Researcher: A phenylalanine sits near the end of a helix on our target, the transcription elongation factor GreA from Coriobacteriales, with a helical minibinder lying across it.

The target sequence is MEANEIVLTPEGRQKLVDELDWRETTLSKEIVERIKIARDFGDLSENSEYDDAKDEQAKNAARIVEIQAILANAQEVKATGHSLTVSIGSSVSLVDADGVATDVSLVGTTETNSLEHKISNESPVGHAIIGRAEGETVEVTMPSGTVRAYTITKVSR

The starting binder is SAEDDLLELRIWAEQLLNVLEKAEKRGEMSPEDAEIYREIVLSIYKEGLRTGEYKEYIAKLKIVAKEVIAQIKAQKALQAAAAQ

Here is the predicted structure of the unmutated complex.
Amino acid sequence: MEANEIVLTPEGRQKLVDELDWRETTLSKEIVERIKIARDFGDLSENSEYDDAKDEQAKNAARIVEIQAILANAQEVKATGHSLTVSIGSSVSLVDADGVATDVSLVGTTETNSLEHKISNESPVGHAIIGRAEGETVEVTMPSGTVRAYTITKVSR
Amino acid sequence: SAEDDLLELRIWAEQLLNVLEKAEKRGEMSPEDAEIYREIVLSIYKEGLRTGEYKEYIAKLKIVAKEVIAQIKAQKALQAAAAQ
């Protein structure tokens, strides 16, 4: 493993794969056609359209090589931001109805004894947020019987 | 194929519009003439899209290209003569 690893989410990787395909197929075909037609103009007069099309071809080729290098060297990581749900090991940002933000870490029961702001999945808040995603609002029944609403604003690991 | 002909039609129109824009900026075509040709190119392109007769409308764009290039060459020759 080299220290210069590039890290991509599955979505980031797919975006580059899609761009590569478009550049190698659709865009390359279009550029070849631009060069062909620019030559027809060149037979009629001097024109910059040929030079512009050749420059575009060179830029496309360079970007293709760049994407190929990224994909060849990238390490893939689990998706973040769109599919993350709260699980043991998650860090979770919560905002209550008053706008007060709190950060908690969801841990196993053996880890609650040693760390600040670490809650178990069996606590009222932990139980309510497990399996939930960013943007969801949960209602938590406190030991007093009071119901409090929290909105999950961020989930990370 | 029809997809290839559509691509060719679009690129002929685009390159003609680019040539007209550059000629106007360089003083190789009057703003009035450039606008007239631009309207002709767009009309041919739009009609080609509407009818699906791509090869026919490509041929029309080639004729317009010859006229545009001839006018640009004539203006360049006049500019060179004036510079002595």

Modeller: That is the target's Phe41, met by binder helices 1 and 3. All structures and binding effects here are computed, not measured.

Researcher: Binder Trp12, in helix 1, rests against target Ile37, Asp40 and Phe41. Would Trp12 to Lys strengthen the grip?

Modeller: No, the predicted grip weakens. Lysine keeps Ile37 and forms a salt bridge with Asp40 but loses Phe41. The charge pair probably cannot replace a broad aromatic surface.

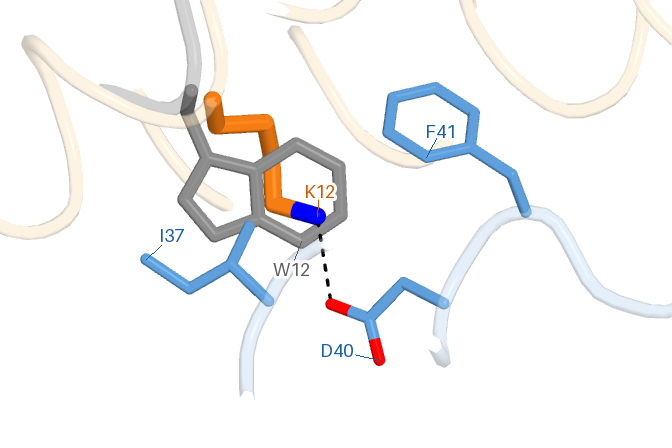
Binder Trp12 to Lys beside Ile37, Asp40 and Phe41, with the old side chain gray, the new one orange and target residues blue. Throughout, dashed lines are the polar contacts of just the one model drawn; the text follows the consensus of the predictions, so the two can differ.

Researcher: Binder Ile11 nestles among target Glu33, Arg34 and Ile37. Does Ile11 to Asp bind better?

Modeller: No, it is predicted to bind far worse, with no reliable placement on the target. Burying a carboxylate near Glu33 in place of a hydrophobic group is likely costly.

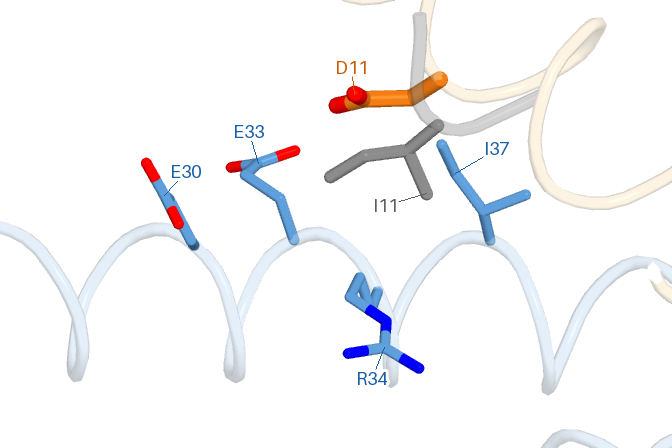
Binder Ile11 to Asp, with target Glu33, Arg34 and Ile37.

Researcher: Binder Glu8 sits near a like charge, target Glu33. Is Glu8 to Arg an improvement over the running best?

Modeller: No, it is predicted to be on par and is not kept. Arginine makes a salt bridge with Glu33, but water may compete for that pairing.

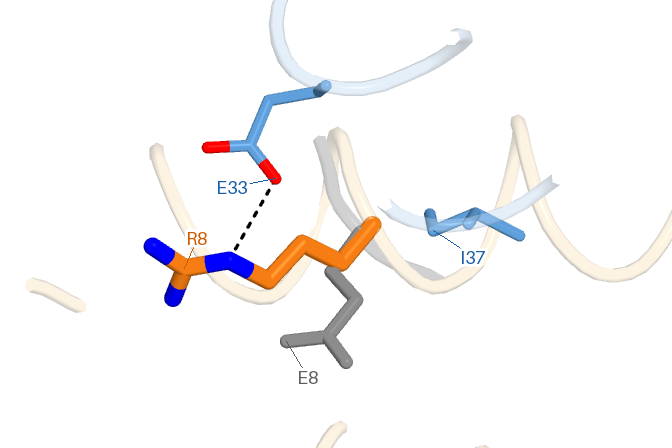
Binder Glu8 to Arg, with target Glu33 and Ile37.

Researcher: Binder Lys22 hydrogen-bonds to target Ser48 and pairs with Glu49 and Asp52. Would Lys22 to Ala tighten the hold?

Modeller: No, modelled binding stays roughly where it was. Alanine makes no lasting contact, suggesting those polar links add little net strength here.

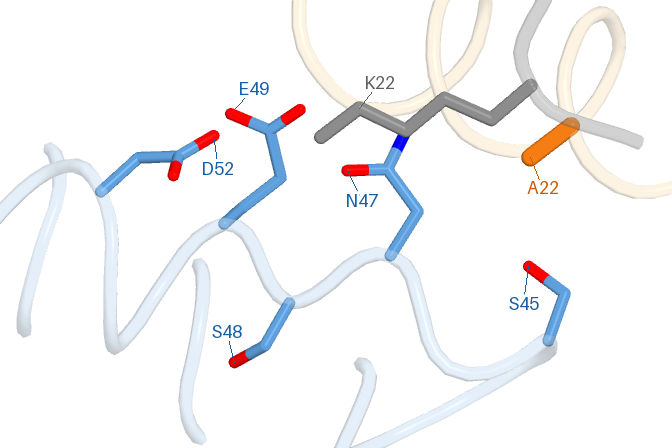
Binder Lys22 to Ala, with target Ser48, Glu49 and Asp52.

Researcher: Early in helix 1, binder Asp4 forms a salt bridge with target Lys29. Does Asp4 to Tyr bind better?

Modeller: No, predicted binding drops. Tyrosine lies against target Glu33 and hydrogen-bonds to it and Lys36, which apparently fails to repay the lost bridge.

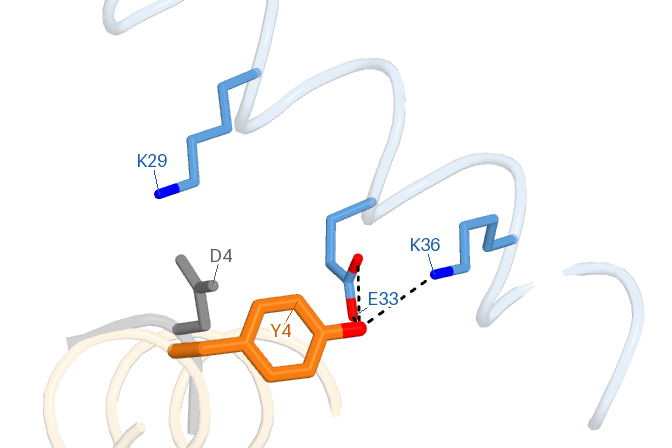
Binder Asp4 to Tyr, with target Lys29, Glu33 and Lys36.

Researcher: Binder Gln15 hydrogen-bonds to the backbone of target Arg34 and Ala38 and touches Ile37, Ala38 and Phe41. Is Gln15 to Arg an improvement?

Modeller: No, it is a large predicted step backward, and the binder finds no convincing position. A long, charged side chain probably cannot fit where the neutral amide meets the backbone.

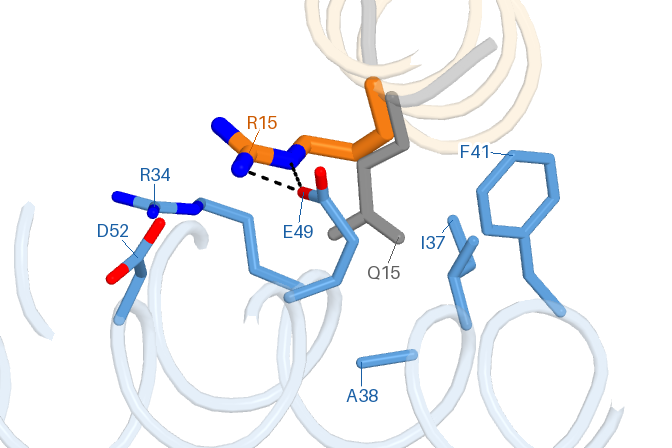
Binder Gln15 to Arg, with target Arg34, Ile37, Ala38 and Phe41.

Researcher: Would Gln15 to His, at that same backbone contact, strengthen the grip together with Glu8 to Arg near target Glu33?

Modeller: No, the computed grip weakens. Arg8 pairs with Glu33, while histidine touches target Ile37, Ala38, Phe41 and Glu49 but lacks the backbone hydrogen bonds. Since Arg8 alone was neutral, their loss is the likelier cause.

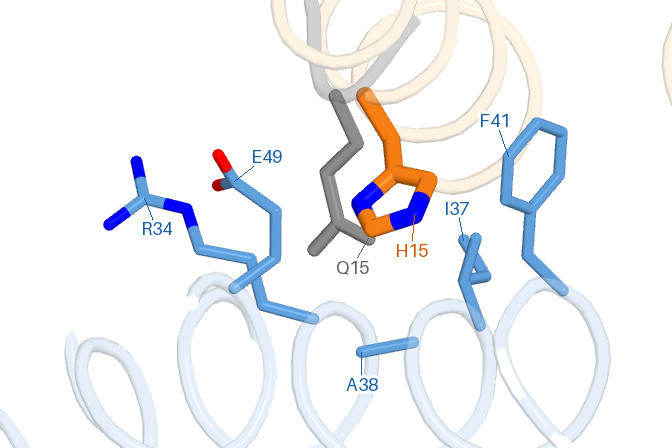
Binder Gln15 to His, with target Arg34, Ala38 and Phe41.

Researcher: Binder Glu14 pairs with target Arg34, near Glu30, and Ile69 in helix 3 touches target Phe41 and Leu44. Does Glu14 to Val with Ile69 to Trp bind better?

Modeller: No, it is expected to bind worse. Valine loses the salt bridge, and tryptophan leaves both hydrophobic partners for target Glu46. Either could be responsible.

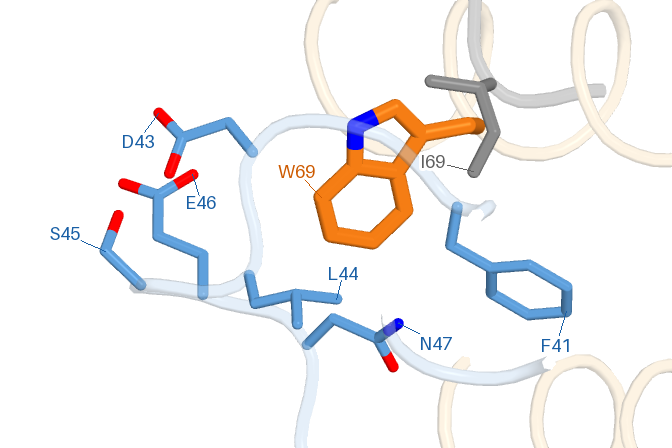
Binder Ile69 to Trp, with target Phe41, Leu44 and Glu46.

Researcher: Back to binder Trp12, against target Ile37, Asp40 and Phe41. Is Trp12 to Tyr an improvement?

Modeller: Yes, a predicted improvement, and it becomes the running best. Tyrosine keeps that packing and adds a hydrogen bond to Asp40. Unlike lysine, it offers a polar tip while retaining a ring, which may explain the gain.

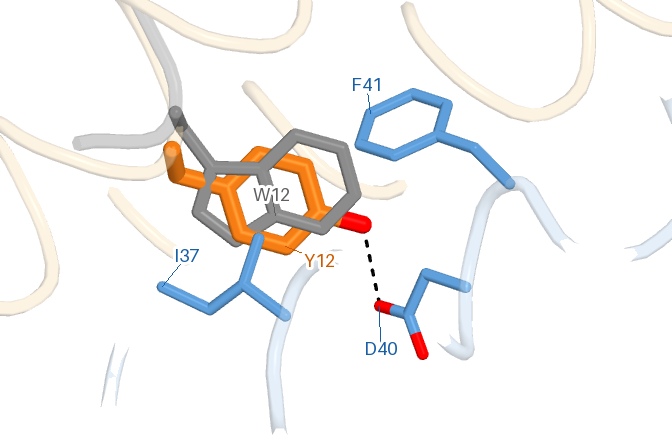
Binder Trp12 to Tyr, with target Ile37, Asp40 and Phe41.

Researcher: Binder Glu8 still faces target Glu33, and Ala65 in helix 3 touches target Phe41. Would Glu8 to Arg with Ala65 to Ile strengthen the grip?

Modeller: Yes, predicted binding strengthens, and both swaps carry forward. Arg8 pairs with Glu33 and lies along target Ile37, though near Lys36. Ile65 meets Phe41, while Tyr12 slips off that ring. The larger side chain may fill space better, but Ile65 never appears as a lone swap, so credit stays with the pair.

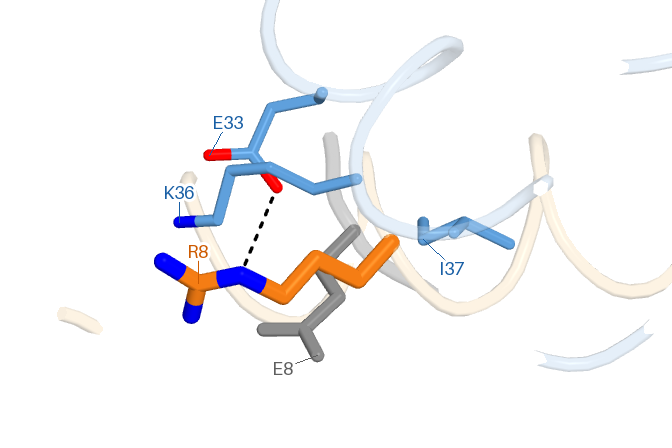
Binder Glu8 to Arg, with target Glu33, Lys36 and Ile37.

Researcher: Binder Leu7 leans on target Glu30 and Glu33. Does Leu7 to Ala bind better?

Modeller: No, modelled binding falls. Alanine seems too short to reach them. Even glutamates offer carbon stems for a leucine to cover.

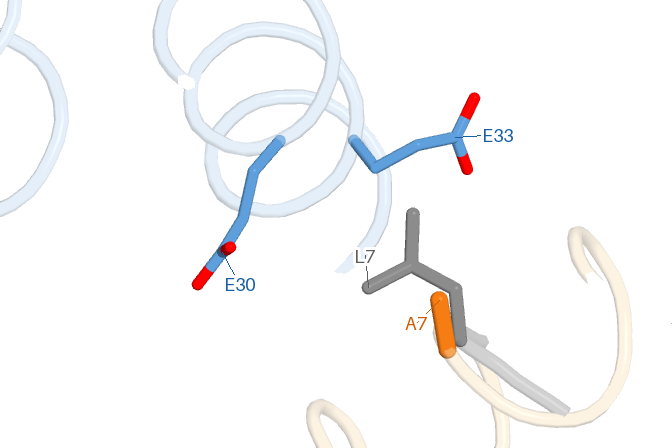
Binder Leu7 to Ala, with target Glu30 and Glu33.

Researcher: In helix 3, binder Lys62 grazes target Asp40 and Ile65 meets Phe41. Is Lys62 to Asn with Ile65 to Tyr an improvement?

Modeller: No, a predicted step backward. Asparagine hydrogen-bonds to Asp40, and tyrosine touches Phe41 and hydrogen-bonds to target Asn47. Binder Tyr12 trades Asp40 for Phe41, which Leu16 and Val19 lose. Crowding is plausible, but neither swap is isolated.

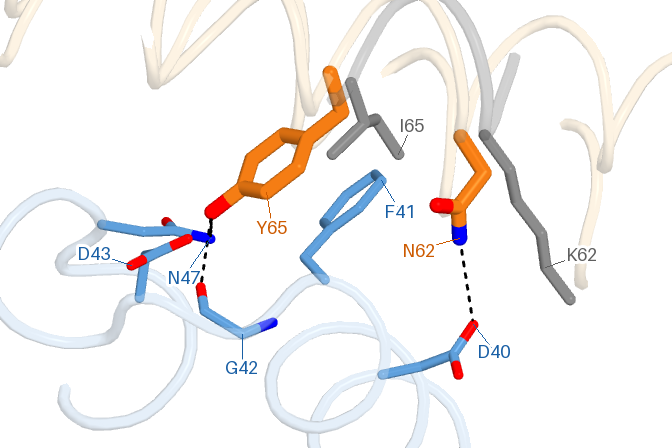
Binder Lys62 to Asn and Ile65 to Tyr, with target Asp40, Phe41 and Asn47.

Researcher: Binder Glu14 pairs with target Arg34, and Gln15 bonds to the target backbone. Would Glu14 to Pro with Gln15 to Glu tighten the hold?

Modeller: No, the predicted hold loosens. Proline loses the bridge and may distort helix 1. Glutamate cannot donate the amide's hydrogen bonds and sits near a like charge, target Glu49. Both could contribute.

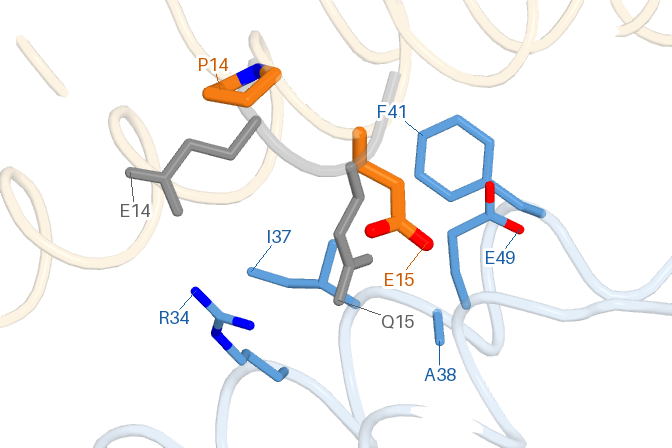
Binder Glu14 to Pro and Gln15 to Glu, with target Arg34, Ala38 and Glu49.

Researcher: Binder Glu28, in a loop, and Ile40, in helix 2, make no lasting target contact. Does Glu28 to Thr with Ile40 to Thr bind better?

Modeller: Yes, predicted binding goes up, and this mutant becomes the running best. Thr28 hydrogen-bonds to target Glu46, while Thr40 stays off the interface. Binder Val19 and Lys22 shift from target Glu49 toward Glu46. Replacing an acid near that loop may help, though an indirect effect of Thr40 remains possible.

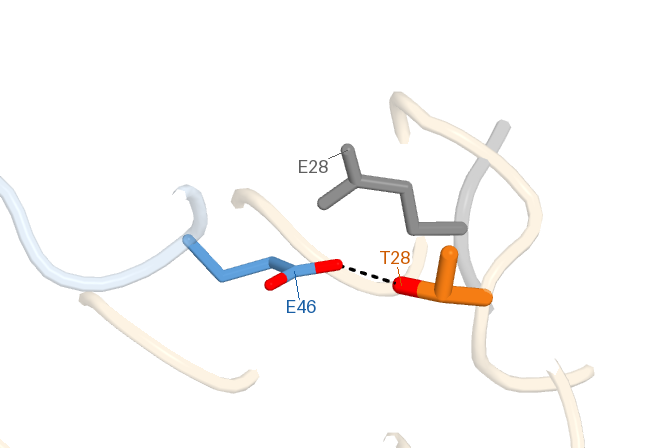
Binder Glu28 to Thr, with target Glu46.

Researcher: Ending helix 1, binder Arg26 hydrogen-bonds to target Ser45, including its backbone, and touches Glu46. Is Arg26 to Leu an improvement?

Modeller: No, it is computed to be on par, so Arg26 stays. Leucine loses the hydrogen bonds but still covers Glu46, which binder Ile72 now also touches. Packing may be enough here.

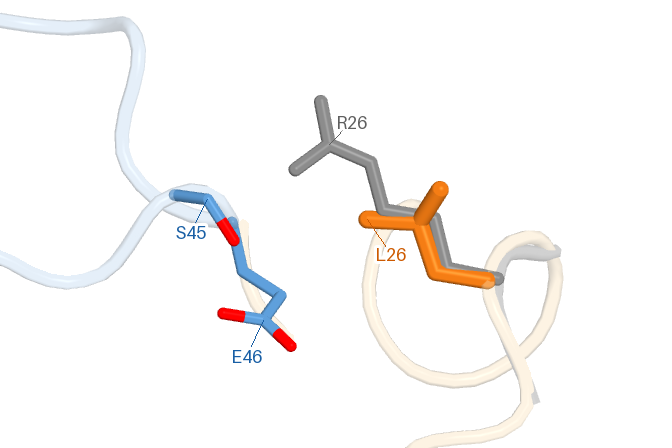
Binder Arg26 to Leu, with target Ser45 and Glu46.

Researcher: Would Arg26 to Glu, at that same loop contact, strengthen the grip along with Glu14 to Asp, opposite target Arg34?

Modeller: No, the predicted grip weakens. Neither new residue holds a contact. Aspartate may be too short for Arg34, and glutamate may be repelled by target Glu46, but their effects cannot be separated.

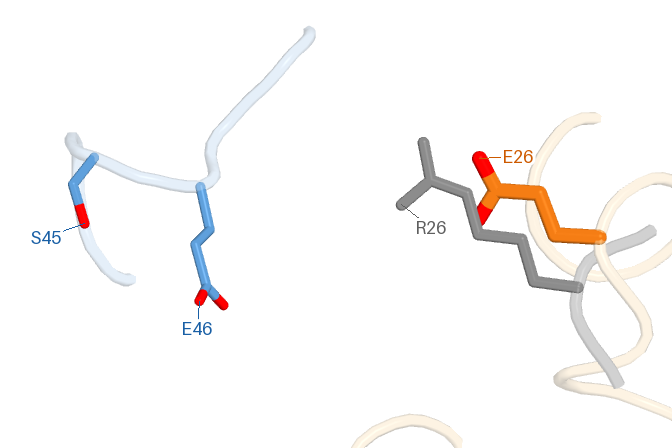
Binder Arg26 to Glu, with target Ser45 and Glu46.

Researcher: Binder Leu7 touches target Glu30 and Glu33, while Lys22 now touches Glu46 and hydrogen-bonds to Ser48. Does Leu7 to Phe with Lys22 to Leu bind better?

Modeller: No, it is expected to bind worse. Both keep their packing partners, but the Ser48 bond goes, as does binder Arg10's bridge to Glu30. The ring may disturb its neighbours. Lys22 was dispensable earlier, but in different surroundings, so the cause is uncertain.

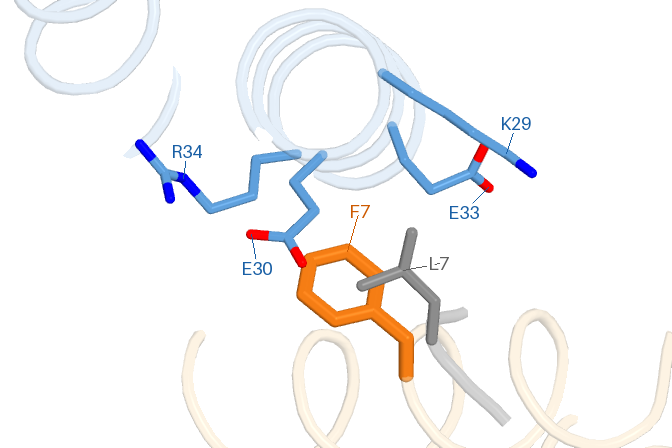
Binder Leu7 to Phe, with target Glu30 and Glu33.

Researcher: In helix 3, binder Lys73 rests on target Leu44, and Lys76 hydrogen-bonds to Ser45 and pairs with Glu46. Is Lys73 to Leu with Lys76 to Gln an improvement?

Modeller: No, a large predicted step backward, with no dependable binding arrangement. Removing positive charge beside this acidic loop is a plausible cause, though neither lysine can be singled out.

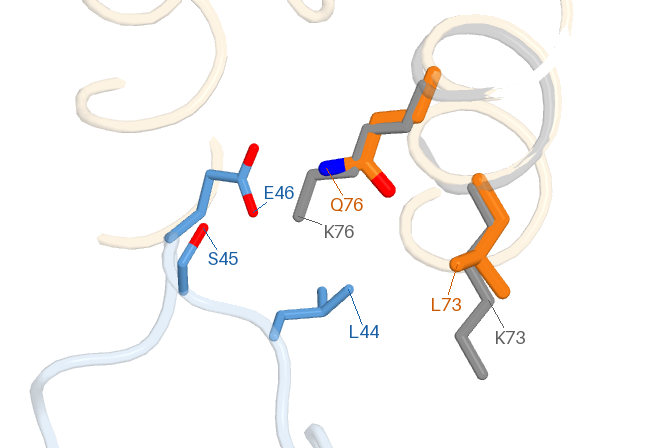
Binder Lys73 to Leu and Lys76 to Gln, laid onto the earlier design's pose, with target Leu44, Ser45 and Glu46.

Researcher: Which design comes out best overall?

Modeller: The one carrying Glu8 to Arg, Trp12 to Tyr, Glu28 to Thr, Ile40 to Thr and Ala65 to Ile. It is predicted to bind far better than the start, with a confidently modelled interface.

Its sequence is SAEDDLLRLRIYAEQLLNVLEKAEKRGTMSPEDAEIYRETVLSIYKEGLRTGEYKEYIAKLKIVIKEVIAQIKAQKALQAAAAQ

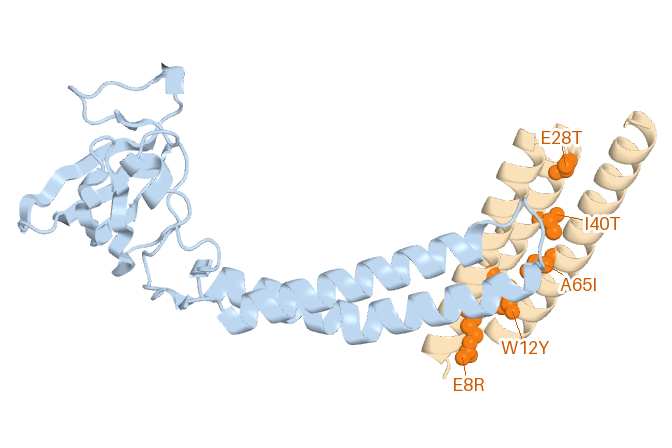
The whole final complex, with the target pale blue, the binder pale orange and side chains differing from the start as orange spheres.

Researcher: What does this target want from a binder?

Modeller: The predictions favor aliphatic cover over the target's helix and Phe41, from binder Leu7, Ile11, Leu16, Val19, Ile65 and Ile69. Within that surface, they favor Gln15's neutral amide against the target backbone and Tyr12's ring and hydroxyl beside target Ile37 and Asp40.

Around it, the favored designs keep binder Asp4 opposite target Lys29 and Glu14 opposite Arg34. At the target's Leu44 to Glu46 loop, they have binder Lys73, Lys76 and Thr28, though that evidence comes from paired swaps. Binder positions 8, 22 and 26 each tolerate a single swap with little predicted change.

The predictions argue against charge at binder positions 11 and 15, shrinking Leu7, losing the ring at 12 and, less certainly, bulky aromatics at 65 or 69 and acids facing target Glu46. An added salt bridge or hydrogen bond is no guarantee of a predicted gain, especially when it costs existing packing.